Interviewer: The target is a DivIVA domain-containing protein from Nocardioides, possibly just one domain of it: MALSPHDIESQRFTPVRLRHGYEMSAVDELLDQASAAHTALIQENDDLEARRVDPREVPGGPATMRVMRPEAVREARFEQVRWREGYDIGEVDDFLAAVEASLRELHQRNDALHRG

The starting binder is an antibody Fv: VH: DVQLQESGPSLVKPSQTLSLTCSVTGDSISRYSWSWIRKFPGNRLEYMGYVSKKGKTYYNPSLKSRISITRDTSKNQYYLDLNSVTTEDTATYYCANGNLAYWGQGTLVTVSA VL: DIVLTQSPATLSVTPGNSVSLSCRASQSVDLSFHWYQQKSHESPRLLIKFVNMRASGIPSRFSGSGSGTDFTLSINSVETEDFGMYFCQQWSNNLYTFGGGTKLEIK

The two are predicted to dock like this:
Amino acid sequence: MALSPHDIESQRFTPVRLRHGYEMSAVDELLDQASAAHTALIQENDDLEARRVDPREVPGGPATMRVMRPEAVREARFEQVRWREGYDIGEVDDFLAAVEASLRELHQRNDALHRG
Amino acid sequence: DVQLQESGPSLVKPSQTLSLTCSVTGDSISRYSWSWIRKFPGNRLEYMGYVSKKGKTYYNPSLKSRISITRDTSKNQYYLDLNSVTTEDTATYYCANGNLAYWGQGTLVTVSA
Amino acid sequence: DIVLTQSPATLSVTPGNSVSLSCRASQSVDLSFHWYQQKSHESPRLLIKFVNMRASGIPSRFSGSGSGTDFTLSINSVETEDFGMYFCQQWSNNLYTFGGGTKLEIK
């Protein structure tokens, strides 16, 4: 069971200024990549499970080899800011843990579907 | 903290257009998506639709021909227009953010002749 | 369309006791499944997001579980402030749908 791209695109974080927060654009860019990866993996996994496409004939190779991997989410680091708006660190960390787990499940499913 | 506040008429006559405003403070509406939901007498909730951070709209198919959601990013407001209302549109109307984590207080709109 | 069916429609409980509220989906749903509380004269409040994650500020006596078509909201040691309506909700095909609600009332 995985997150949808909508879940990732609609997530809001509390802005903070009087304590350290994560720099907003860097978090937004990571989540955009995560959303795009979810879109690609979900579509390809659905197509493979429904047998609408042959695993050997996927253009450009398996989605798992072309999109953001869960390790990129786990290893992400963001500039911390204060005295200008940043995202609440705890909220971002908690959500990224869910994004990483979701992305890992999708990649594992894609790998399995390509092995047959 | 993000806060949302509905405003608009509490009484609308049948066949008219119901128009509501949601004023948002504590965040820029251009950063996120924003939703409208209503609660009928009898506690049934209905999701009406949303406008995305890029301005694209998605509507509940049951309302598609009658609903319009728009926004004005310079005022930090977004709007609901529901055309050709009937008494069955009597409900409490809520604005909320896109994933429904933050809700306005709600405004009761009665449709009556 | 996915229909969410909540049971029971009304649940009477003595404060201090524990309860479970059921929500069943007409088709399998993913992690985009959430629980809301609505007390009289208040707006809905997000309780549990993504099946089992408490929203900010929600007491630990609330928990969620389930997968596929069967989901449960559990309240350990119900407090008097917990009485009200509870709704399940899911996202699919660019649409949120809600269950019909369970009213939690004092026994």

Where do they meet?

Designer: Mainly near the target's N-terminus. I number each chain sequentially, without an antibody scheme, and call the heavy and light chains HC and LC. The LC covers target M1 to L3 and D7, aromatic residues from both chains meet target H6, and several HC residues gather around target R12. All structures and binding changes here are computational predictions, not observations.

Interviewer: What happens with W to N at LC position 91?

Designer: The tryptophan rests against target H6. The substitution is expected to hurt. Asparagine hydrogen-bonds to target S4 and D7, and other hydrogen bonds appear nearby, but they apparently cannot replace the ring's packing.

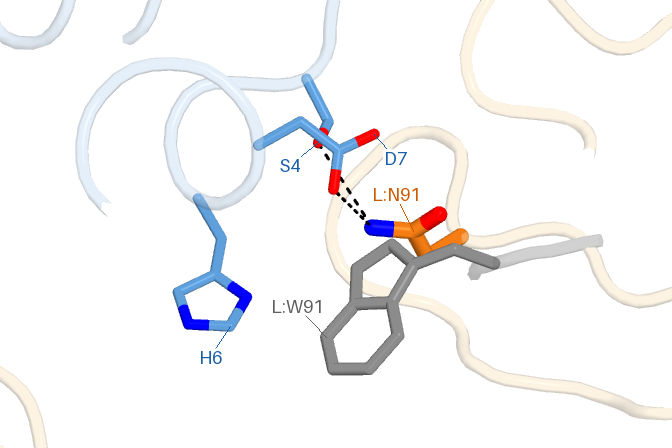
W to N at LC position 91 near target S4, H6 and D7, with the old side chain gray, the new one orange and target residues blue. These views use one predicted model apiece and draw its polar contacts as dashes; only those that persist from model to model count as bonds in the text.

Interviewer: What about G to Y at HC position 26 with S to N at HC position 52?

Designer: The glycine only grazes target R12, and the serine has no lasting target contact. The pair is expected to help and becomes the running best. Neither new residue engages the target more, and HC Y102 loses its packing against target R12, so the contacts don't explain the gain. Neither substitution can be credited alone.

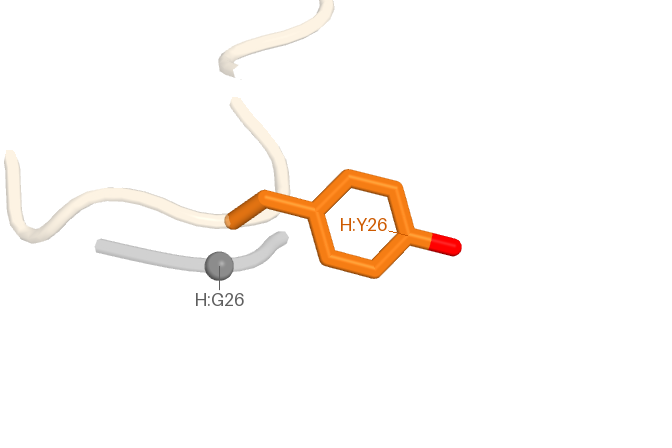
G to Y at HC position 26, with no target residue close enough to draw.

Interviewer: And Y to H at HC position 50?

Designer: The tyrosine lies against target H6. Histidine is expected to help, so it is carried forward. It keeps that contact, and HC Y102 returns to target R12. A smaller ring may fit better here.

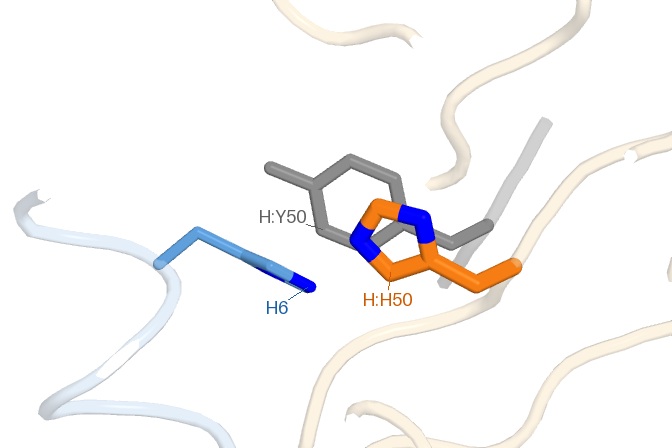
Y to H at HC position 50, beside target H6.

Interviewer: How does Y to H at HC position 32 fare?

Designer: This tyrosine touches target R12. The substitution is expected to help and joins the running best. Histidine still meets the arginine, while HC D27 gains packing against target P15. Perhaps the compact ring lets the loop settle closer.

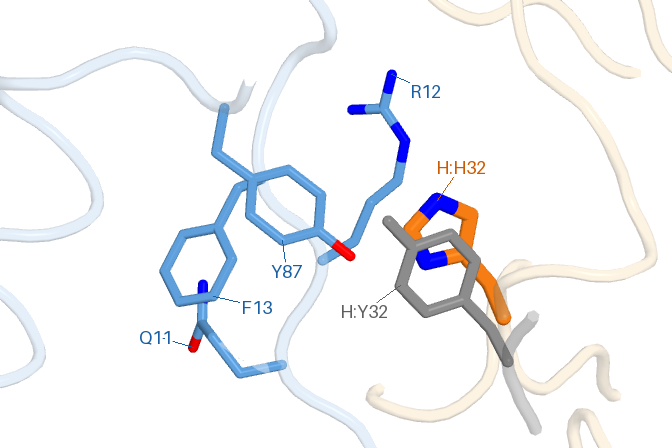
Y to H at HC position 32, with target Q11, R12, F13 and Y87.

Interviewer: What about N to D at HC position 99 with W to Y at LC position 91?

Designer: The asparagine packs against target S10, the tryptophan against target H6. Together the substitutions are expected to hurt badly. Both contacts survive and aspartate adds a hydrogen bond to the backbone of target R12, but HC D27 leaves target P15. This design alone cannot apportion the blame.

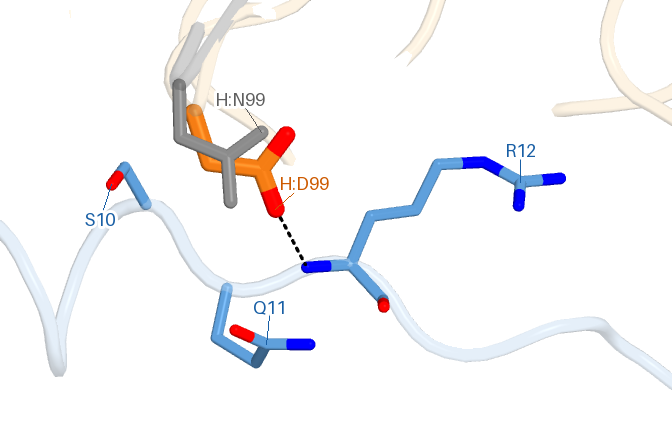
N to D at HC position 99, with target S10, Q11 and R12.

Interviewer: And L to V at HC position 100?

Designer: Leucine makes no consistent target contact. The substitution is expected to make little difference, so the running best keeps leucine. Valine doesn't engage the target either, which probably explains the indifference.

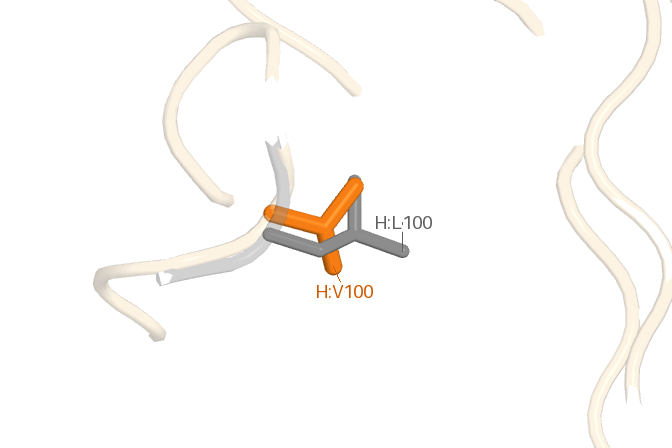
L to V at HC position 100, with no target residue near enough to show.

Interviewer: What does W to Y at LC position 91 do alone?

Designer: It again replaces the tryptophan against target H6, and is expected to hurt badly. That could account for the earlier pair's result, leaving the aspartate's effect unknown. Tyrosine still touches the histidine, so tryptophan's particular shape may matter. Size isn't everything, since the smaller asparagine carries a milder penalty in the starting design.

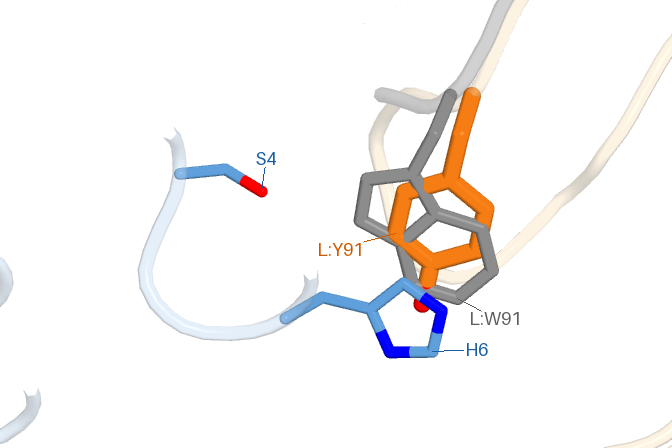
W to Y at LC position 91, with target S4 and H6.

Interviewer: How about F to L at LC position 50?

Designer: Phenylalanine spans target L3 and D7. Leucine is expected to hurt. It retains only target L3, suggesting that the flat ring is needed to cover both.

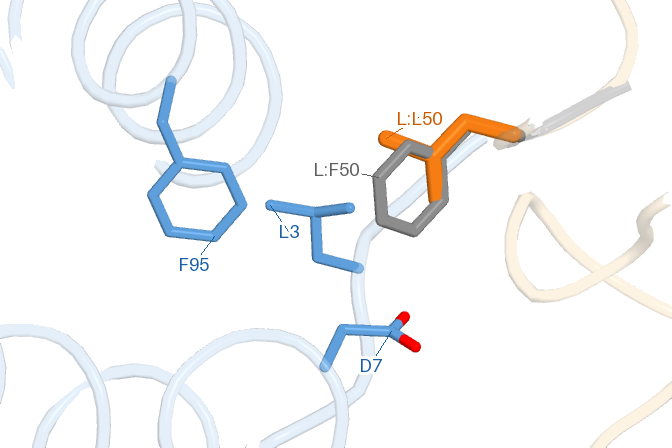
F to L at LC position 50, with target L3, D7 and F95.

Interviewer: And Y to W at LC position 96?

Designer: Tyrosine hydrogen-bonds to target H6. Replacing it is expected to hurt. Tryptophan packs against the histidine without that bond, so the hydroxyl is probably worth more than extra ring surface.

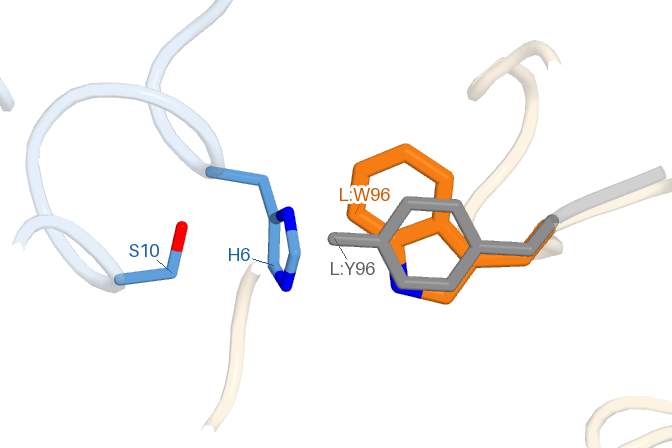
Y to W at LC position 96, with target H6 and S10.

Interviewer: What comes of H to D at HC position 32 with S to K at LC position 32?

Designer: The histidine leans on target R12, and the serine hydrogen-bonds to target D7. This design is expected to hurt severely. The model cannot place the binder reliably, so there are no new contacts to interpret. Both new charges look complementary to the target, yet either or both could be responsible.

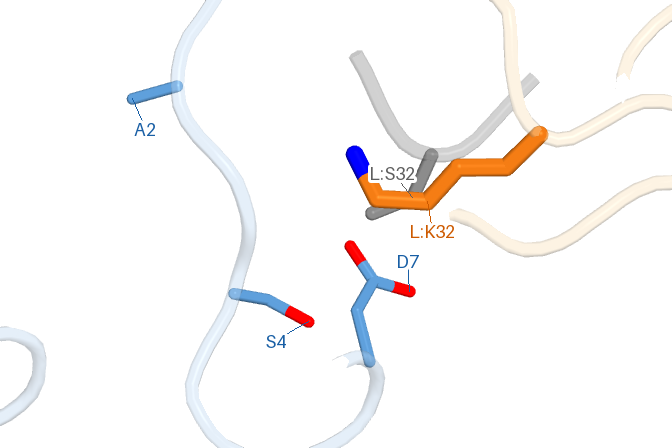
S to K at LC position 32, with target A2, S4 and D7.

Interviewer: What about D to Y at HC position 27?

Designer: Aspartate forms a salt bridge with target R12 and touches target P15. Tyrosine is expected to hurt greatly. It packs against both but has no charge, so the lost salt bridge is the likely cause.

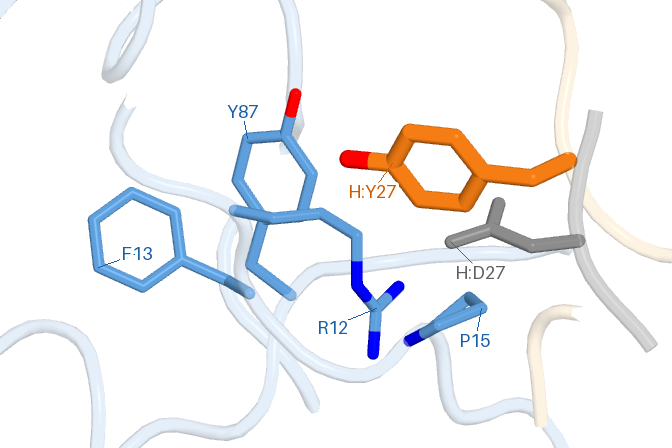
D to Y at HC position 27, with target R12, F13, P15 and Y87.

Interviewer: And N to R at HC position 99?

Designer: Asparagine sits against target S10, and this substitution is expected to hurt badly. Arginine reaches target D7, S10 and Q11, hydrogen-bonding to the glutamine. Those added contacts don't explain the loss, though burying a long, charged side chain may be costly.

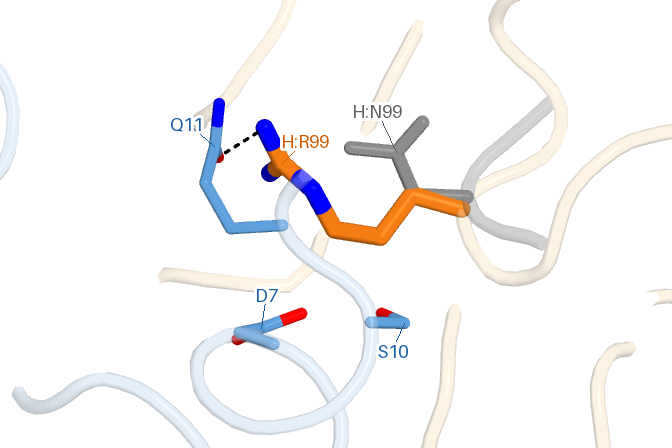
N to R at HC position 99, with target D7, S10 and Q11.

Interviewer: How about H to Y at HC position 50 with D to G at LC position 30?

Designer: The histidine meets target H6. The aspartate packs against target M1 and A2 and hydrogen-bonds to the latter's backbone. The combination is expected to hurt greatly. Tyrosine keeps its contact, but glycine scarcely reaches the terminus. Despite new LC hydrogen bonds to target S4 and D7, HC D1, D27 and R31 lose contacts with target R12, P15 and M24, respectively. Undoing an earlier gain and loosening the terminus may both contribute.

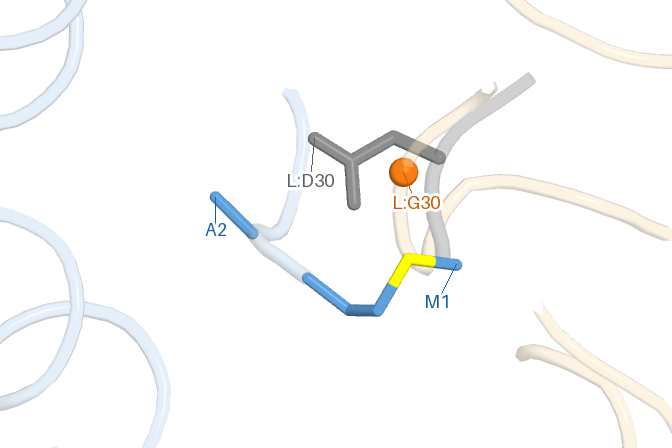
D to G at LC position 30, with target M1 and A2.

Interviewer: What about D to N at HC position 27 with Y to E at HC position 102?

Designer: The aspartate pairs with target R12 and touches target P15, while the tyrosine packs against the same arginine. This design is expected to hurt. Asparagine merely packs against target R12, and glutamate gains a salt bridge to it as HC D1 loses one. The relocated charge may compensate only partly, though the substitutions aren't separated.

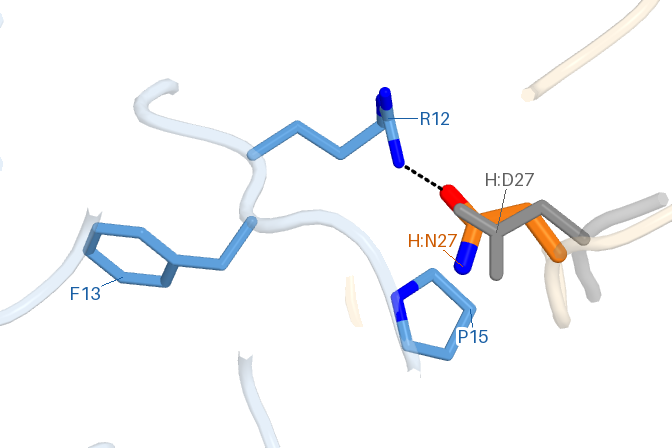
D to N at HC position 27, with target R12, F13 and P15.

Interviewer: And D to L at HC position 27?

Designer: That replaces the same partner of target R12 and P15, and is expected to hurt badly. Leucine only packs against the arginine, which HC H32 stops touching. As with tyrosine, packing seems a poor exchange for charge.

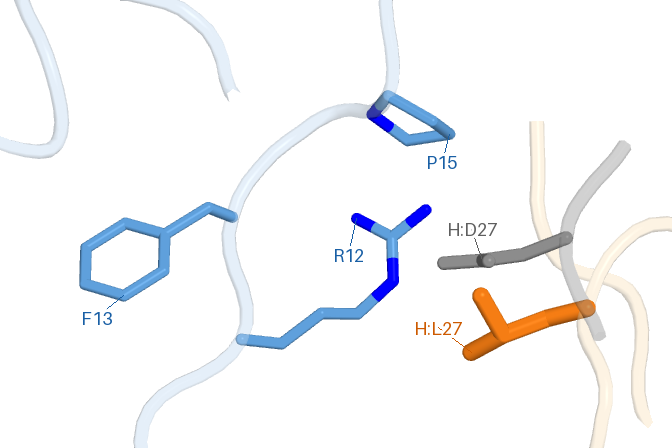
D to L at HC position 27, with target R12, F13 and P15.

Interviewer: Which design comes out best overall?

Designer: The one carrying HC Y26, H32, H50 and N52, with the LC unchanged. Together these are expected to help greatly relative to the start, and the interface is predicted with confidence.

Its sequence is: VH: DVQLQESGPSLVKPSQTLSLTCSVTYDSISRHSWSWIRKFPGNRLEYMGHVNKKGKTYYNPSLKSRISITRDTSKNQYYLDLNSVTTEDTATYYCANGNLAYWGQGTLVTVSA VL: DIVLTQSPATLSVTPGNSVSLSCRASQSVDLSFHWYQQKSHESPRLLIKFVNMRASGIPSRFSGSGSGTDFTLSINSVETEDFGMYFCQQWSNNLYTFGGGTKLEIK

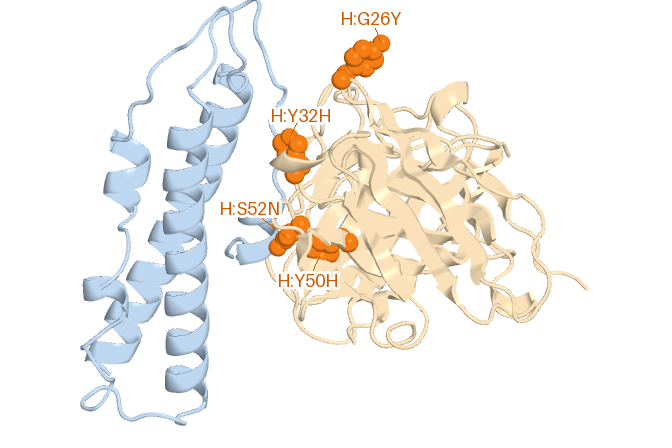
The final complex, with the target pale blue, the binder pale orange and side chains that differ from the start as orange spheres.

Interviewer: What does this target want from a binder?

Designer: Around target R12, the predictions favor aspartate at HC position 27 for its charge, and histidine over tyrosine at HC position 32. Around target H6, they favor compact HC H50, broad LC W91 and hydrogen-bonding LC Y96. They also prefer the ring of LC F50 across target L3 and D7, and asparagine over arginine at HC position 99.

HC Y26 and N52 are supported only as a pair. The case for keeping small, polar LC D30 and S32 likewise rests on paired substitutions. Avoid trading the salt bridge for bulk, or well-fitted rings for extra hydrogen bonds: more contacts here need not mean stronger predicted binding.